# Tuning an antibody Fv against a YecH family protein

The target is a small bacterial metal-binding protein of the YecH family, possibly one domain of a longer chain.

Target sequence: MSEDNKQIHGHAVMDMMIAADKPYSRETLRAEIIQRYGEDARFYTCSASDLDADELIDFLEAHGKFAGADSSFRVDPSKRCADDE

The binder is an antibody Fv, with a heavy chain (HC) and a light chain (LC). Numbering runs sequentially along each chain and follows no antibody scheme.

Starting binder: VH: EVQLQESGPSLVKPSQTLSLTCSVTGDSVTSGDWSWIRKFPGNKLEYMGYIFSDGSILYHPSLKSRISITRDTSKNQYYLQLNSVTTEDTATYYCARLDYPYWGQGTSVTVSS VL: DIVLTQSPATLSVTPGDSVSLSCRASQSVLRELHWYQQKSHESPRLLIKYVSESVSGIPSRFSGSGSGTDFTLSINSVETEDFGMYFCQQALDLPMTFGGGTKLEIK

In silico complex, binder last:
Amino acid sequence: MSEDNKQIHGHAVMDMMIAADKPYSRETLRAEIIQRYGEDARFYTCSASDLDADELIDFLEAHGKFAGADSSFRVDPSKRCADDE
Amino acid sequence: EVQLQESGPSLVKPSQTLSLTCSVTGDSVTSGDWSWIRKFPGNKLEYMGYIFSDGSILYHPSLKSRISITRDTSKNQYYLQLNSVTTEDTATYYCARLDYPYWGQGTSVTVSS
Amino acid sequence: DIVLTQSPATLSVTPGDSVSLSCRASQSVLRELHWYQQKSHESPRLLIKYVSESVSGIPSRFSGSGSGTDFTLSINSVETEDFGMYFCQQALDLPMTFGGGTKLEIK
């Protein structure tokens, strides 16, 4: 049972991707997020909350956090900090 | 520069609703993430809840049944309502921005008969 | 909730001393650990973000270190304006939580 209102900052997912040091597709990223945090995990960011894994991935992509092709991308470590904007 | 100012009553009777206003200047209430925080006697600080720039809202689980946070973009304000207060809700209440944490100066609220 | 335990509760020093304040988390908070200062009759002020990152307008005598569950705020050569309360705060998991604080006071 997930805890109501418990939400994990999206930086945790970016750090997970950086530490893994490998390219991702959307499908492999979703799978690793679910494996690490559970299917019911919720995330928050600098502008949004209550995101599921798919919504978090959409948010990170829309904010330019990924580099590479749609099927083979990584996090740009220089863009980890949302308050640099 | 962003400035925040709390306003509202300093004395509320038990079982009533505490209502506070945070007035924001120097930034739009829709361009940041905002919170209400309280400091109890004894220096314990507690985040009460958050309203994010996209309008989503999250409350501390212990307050979820009696708290409401809302915003009014035309007035550039956001609000706290805390229902059914008890003396345990006596605290200094702050409004604050999350990611560049500007804080209001705080407002002292006493819950007493 | 993630509990942050700060020690010591009170630290009495003479201006010019260098000090370290401890914050321990009940579970890893990664790098989502921030430090605040609150002087008497003032609102909290951010001193250090993300464990060790500097904040504009904060004197360089303030620095942070640590990782995971153990974090330290260091003040090199304490000045008279530094006396007050210091809080660590985690922002990995909601609800965000504060430590109980360390009071830095004149000896």

The target site combines a strand at Gln7 to His9, helical residues His11, Ala12 and Asp15, a strand-and-loop stretch from Tyr44 to Asp50, and the region around Arg80.

Every structure and binding effect here is computed, not measured. Each step applies substitutions to the reference, the best design so far, and is judged against it. The first reference is the starting Fv, which cannot be placed on the target with confidence.

## Step 1: LC Leu94Phe

With LC Leu94Phe, the binder is predicted to grip the target less well. The substitution puts an aromatic ring in place of a branched aliphatic side chain in CDR-L3. Neither version docks reliably, so contacts cannot explain the loss. Leu94 stays.

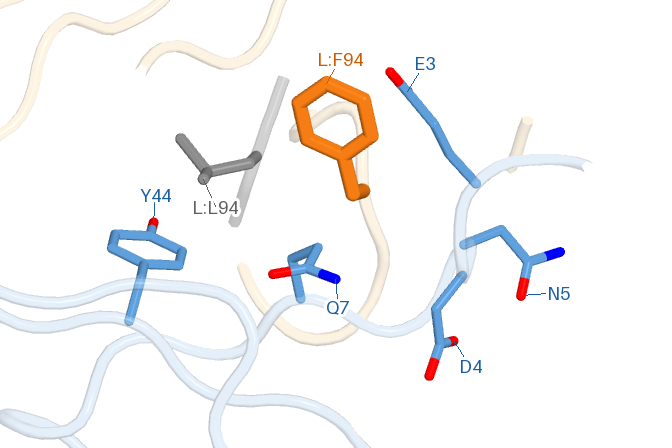
LC Leu94Phe near target Asn5, Gln7 and Tyr44, with the old side chain gray, the new one orange and target residues blue. Dashes in these pictures mark polar contacts in a single prediction; the discussion ignores those that don't recur across predictions.

## Step 2: HC Tyr59Met + LC Leu92Tyr

Following HC Tyr59Met + LC Leu92Tyr, predicted binding is reduced. CDR-H2 loses an aromatic ring while CDR-L3 gains one. The pose remains uncertain and the two effects cannot be separated. Both substitutions are dropped.

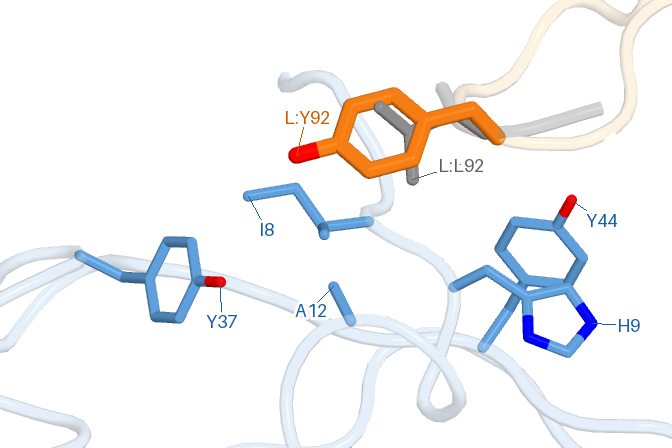
LC Leu92Tyr with target Ile8, His9, Ala12, Tyr37 and Tyr44.

## Step 3: HC Leu58Asp + HC Tyr100Lys

Variant HC Leu58Asp + HC Tyr100Lys is modelled as a compromised binder. Charges replace largely hydrophobic side chains in CDR-H2 and CDR-H3. Charged groups are costly to bury without partners, but no dependable structure shows whether that happens here. The reference stands.

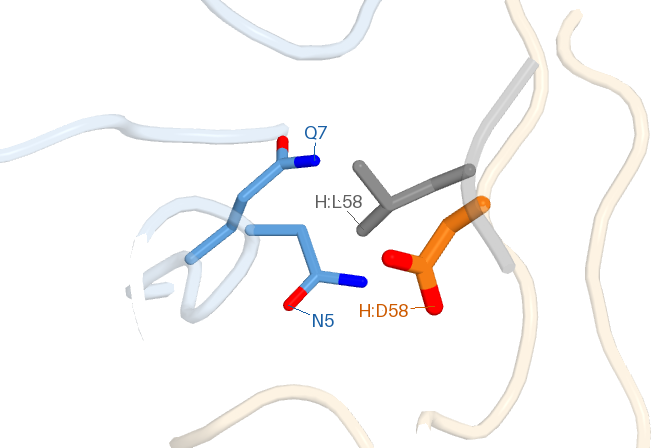
HC Leu58Asp with target Asn5 and Gln7.

## Step 4: LC Leu94Val

Think of LC Leu94Val as a predicted downgrade to binding. Valine shortens this CDR-L3 side chain by one carbon, and the placement is still unresolved. With no structural explanation available, the lesson is only that both a larger and a smaller replacement fall short of leucine, which stays.

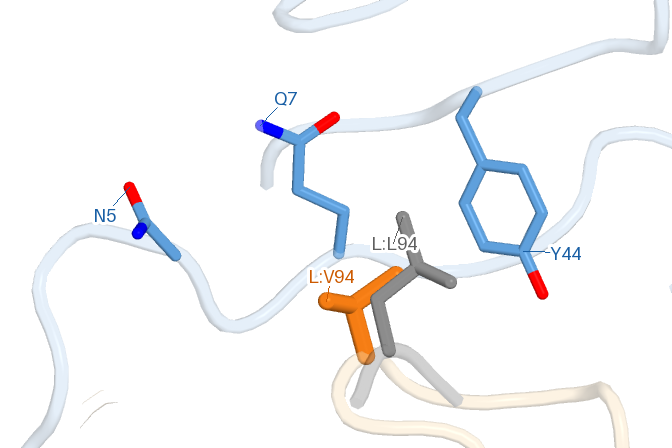
LC Leu94Val with target Asn5, Gln7 and Tyr44.

## Step 5: HC Ser53Phe

With HC Ser53Phe, the computed grip on the target weakens. A small hydroxyl side chain in CDR-H2 becomes a bulky ring that cannot form the same hydrogen bonds. No trustworthy pose emerges to show which change matters, and Ser53 is retained.

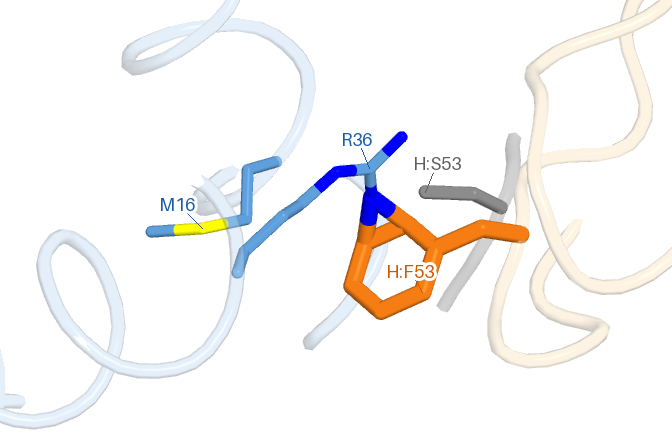
HC Ser53Phe with target Met16 and Arg36, the old binder laid onto the new pose.

## Step 6: HC Leu58Trp + LC Arg31Pro

Following HC Leu58Trp + LC Arg31Pro, binding is expected to decline. Tryptophan adds bulk to CDR-H2, while proline removes a positive charge and constrains the CDR-L1 backbone. Either could be responsible, and the docking is too uncertain to tell. The starting Fv remains the reference.

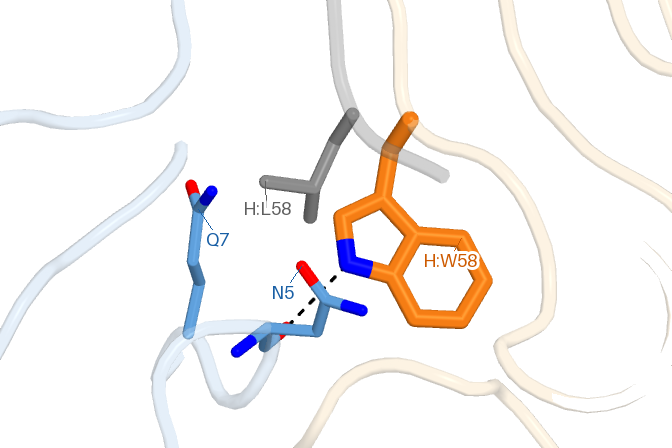
HC Leu58Trp with target Asn5 and Gln7.

## Step 7: HC Ser56Asn + LC Ala91Ser

Variant HC Ser56Asn + LC Ala91Ser behaves as an improved binder in the prediction, and a defined pose appears. In CDR-H2, Asn56 hydrogen-bonds to both the backbone and the side chain of target Ser49. In CDR-L3, Ser91 bonds through its own backbone to target Tyr44.

An asparagine amide reaches farther than a serine hydroxyl and can both donate and accept, which plausibly suits this polar stretch. Alanine has the same backbone groups as serine, so any benefit at LC 91 may be indirect. Neither substitution can take sole credit, and both enter the reference.

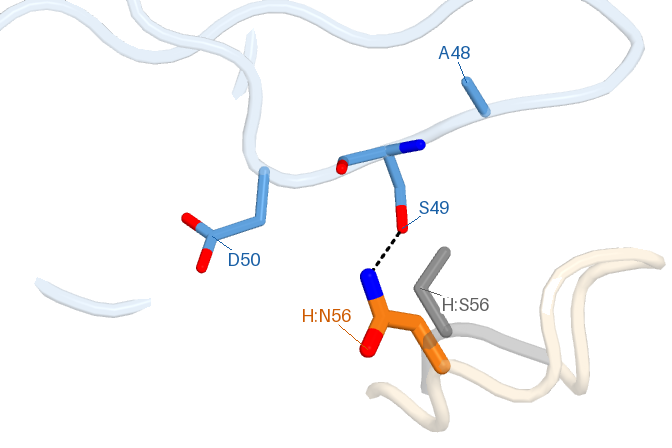
HC Ser56Asn with target Ala48, Ser49 and Asp50.

## Step 8: LC Tyr50Ala

Think of LC Tyr50Ala as a large predicted downgrade. In the reference, this CDR-L2 tyrosine rests against target His11 and Cys81. With only a methyl group left, the Fv no longer docks convincingly. The ring probably provides a broad supporting surface that alanine cannot replace, and Tyr50 is kept.

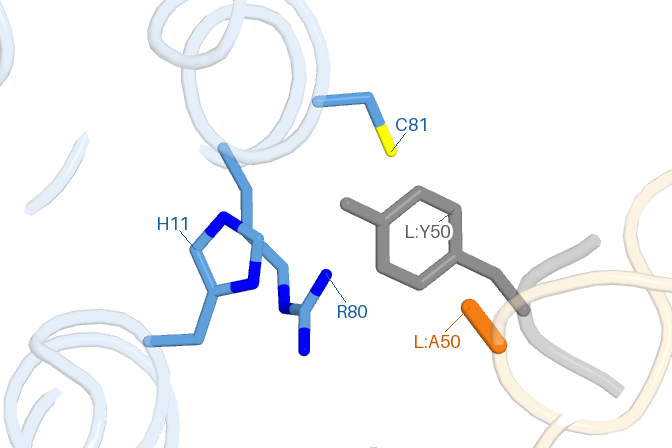
LC Tyr50Ala with target His11, Arg80 and Cys81.

## Step 9: HC Leu58Lys

With HC Leu58Lys, the binder is predicted to grip about as well as before. Leu58 in CDR-H2 only grazes target Asn5 and Gln7, whereas lysine lies against Gln7 and forms a salt bridge with target Asp50. Nearby, HC Phe52 and Asp54 gain contact with target Ala48, and Asp54 adds a backbone hydrogen bond to target Ser47.

New contacts need not add up to a gain. The cost of desolvating and ordering a flexible lysine may offset the salt bridge. The reference keeps Leu58.

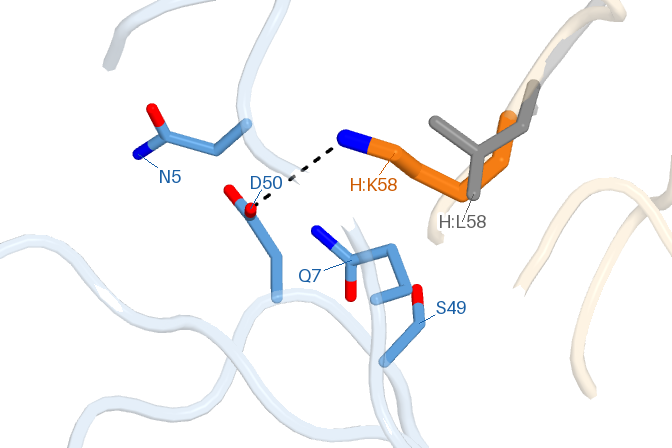
HC Leu58Lys with target Asn5, Gln7, Ser49 and Asp50.

## Step 10: HC Leu58Phe + LC Asp93Ile

Following HC Leu58Phe + LC Asp93Ile, predicted binding is enhanced. Phe58 turns leucine's glancing contact into packing against target Asn5. In CDR-L3, Asp93 only brushes target Gln7 and Ile8, while Ile93 settles against target Lys6.

Polar residues offer nonpolar surface too: lysine has a long hydrocarbon stem, and an amide can lie against a ring. Closer packing may therefore explain the gain, though each substitution's share is unknown. Both are carried forward.

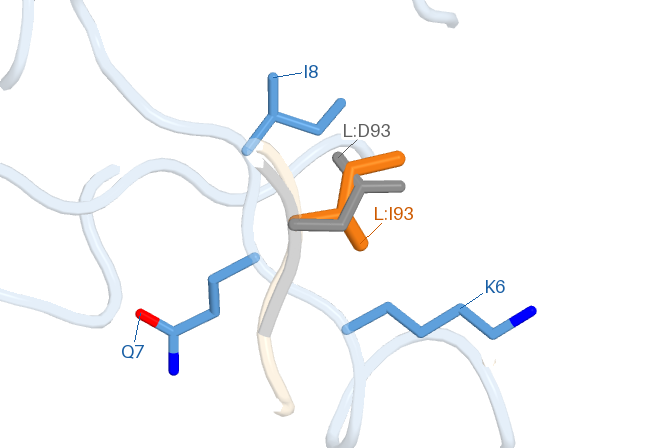
LC Asp93Ile with target Lys6, Gln7 and Ile8.

## Step 11: HC Asp33Val + LC Glu32Asn

Variant HC Asp33Val + LC Glu32Asn is modelled as a severely compromised binder. In CDR-H1, Asp33 sits loosely beside target Thr45, Cys46 and Ser47, and valine makes firmer contact with Cys46. In CDR-L1, Glu32 packs against and hydrogen-bonds to target His11 and forms a salt bridge with target Arg80. The shorter, neutral asparagine keeps only a faint touch on His11.

Losing these interactions is the likelier cause, even though the substitution also removes a like-charge approach to target Asp15. Valine's own effect is not isolated, and neither change is kept.

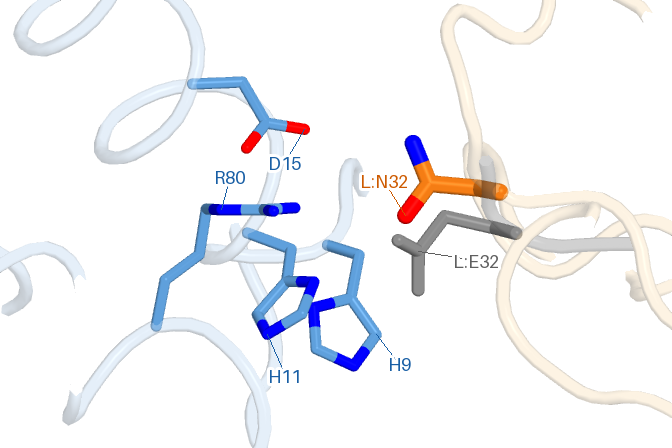
LC Glu32Asn with target His9, His11, Asp15 and Arg80.

## Step 12: LC Leu30Val + LC Leu94Arg

Think of LC Leu30Val + LC Leu94Arg as a steep drop in predicted binding. In the reference, Leu30 of CDR-L1 leans on target Ala12. Leu94 nestles against target Gln7 and Tyr44, with its backbone hydrogen-bonded to that of Gln7.

The variant has no reliable pose. Valine may fall short of Ala12, or the long, charged arginine may fit poorly where leucine sits. Both leucines stay.

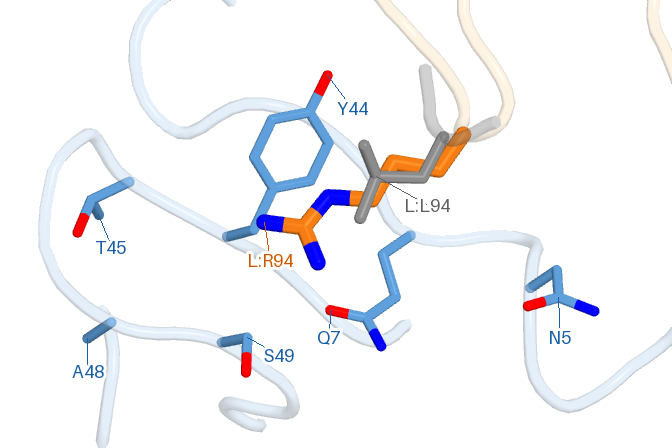
LC Leu94Arg with target Asn5, Gln7, Tyr44, Thr45, Ala48 and Ser49.

## Step 13: LC Leu94Val

With LC Leu94Val, now tested in a reference with a defined pose, the predicted grip is far worse. Valine preserves the backbone bond to target Gln7 and the contact with target Tyr44, but loses the packing against Gln7. Hydrogen bonds gained from HC Asp54 and Asn56 to target Ser49 do not compensate.

Leucine seems to have the right reach and shape to span Gln7 and Tyr44. That reading also fits the setback with phenylalanine, since added bulk alone does not help. Leu94 remains.

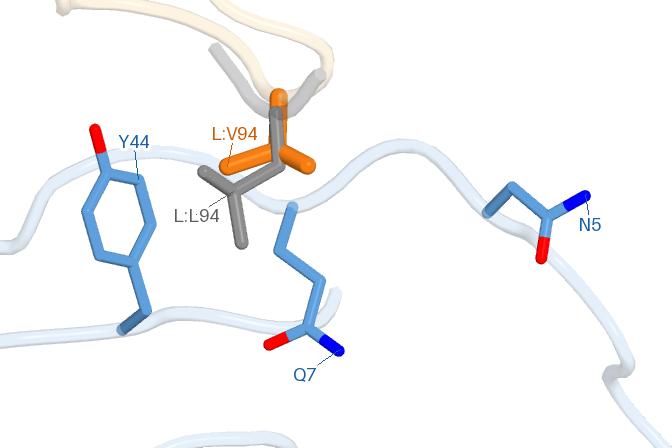
LC Leu94Val with target Asn5, Gln7 and Tyr44.

## Step 14: HC Asp54Asn

Following HC Asp54Asn, computed binding improves. Asn54 in CDR-H2 keeps aspartate's contact with target Ala48 and adds a backbone-to-backbone hydrogen bond with target Ser47.

Aspartate makes the same bond in step 9, so the bond does not require asparagine. A neutral amide of similar size may simply be easier to hold against this uncharged patch. Asn54 joins the reference.

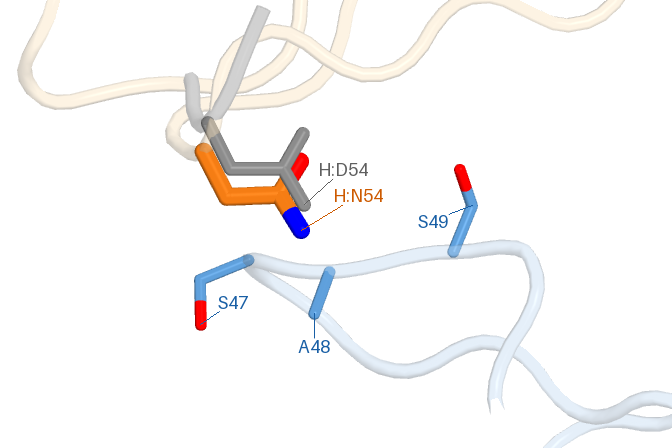
HC Asp54Asn with target Ser47, Ala48 and Ser49.

## Step 15: HC Asp33Ser

Variant HC Asp33Ser is predicted to be an improved binder. Where aspartate only skims target Thr45 to Ser47, serine hydrogen-bonds to the backbone of target Cys46. HC Asp99 in CDR-H3 also comes to rest against Cys46.

A small, neutral hydroxyl probably lets this loop approach without burying a charge. The valine of step 11 is neutral too, but its accompanying substitution prevents a fair comparison. Ser33 is adopted.

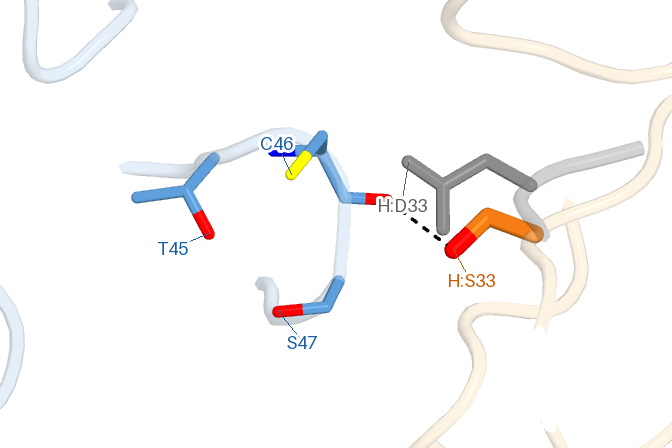
HC Asp33Ser with target Thr45, Cys46 and Ser47.

## What this target wants from a binder

The best design carries HC Asp33Ser + Asp54Asn + Ser56Asn + Leu58Phe and LC Ala91Ser + Asp93Ile. It is predicted to bind far better than the starting Fv, through a confidently modelled interface.

Final binder: VH: EVQLQESGPSLVKPSQTLSLTCSVTGDSVTSGSWSWIRKFPGNKLEYMGYIFSNGNIFYHPSLKSRISITRDTSKNQYYLQLNSVTTEDTATYYCARLDYPYWGQGTSVTVSS VL: DIVLTQSPATLSVTPGDSVSLSCRASQSVLRELHWYQQKSHESPRLLIKYVSESVSGIPSRFSGSGSGTDFTLSINSVETEDFGMYFCQQSLILPMTFGGGTKLEIK

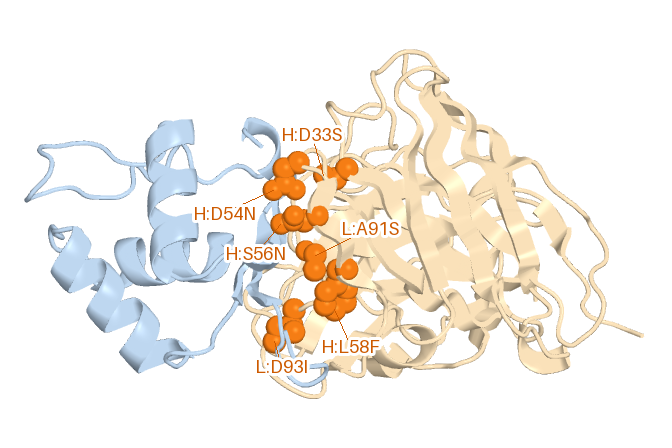
The whole final complex, with the target pale blue, the binder pale orange and side chains that differ from the start as orange spheres.

Along target Cys46 to Ser49, the predictions favor compact, neutral, polar residues. HC Ser33, Ser53, Asn54 and Asn56 hydrogen-bond to the target backbone, while the ring of HC Phe52 covers Tyr44 and Ser47 to Ser49.

At target Lys6 to His9 and Tyr44, they favor backbone pairing supported by well-fitted hydrophobic side chains. LC Leu92 and Leu94 bond to the backbones of His9 and Gln7, and LC Ser91 bonds to Tyr44. LC Ile93 meets Lys6, HC Phe58 ends up against Gln7, and LC Leu94 and Met96 lie against Tyr44.

Around target His11, they favor an aromatic ring at LC 50 and, less directly tested, a glutamate at LC 32 that also reaches Arg80. LC Leu30 covers Ala12. Like charges remain close between LC Glu32 and target Asp15, and between LC Arg31 and target Arg80.

The predictions argue against trimming LC Tyr50, replacing LC Leu94, or keeping aspartates at HC 33 and 54. They also caution against assuming that an extra salt bridge will improve binding.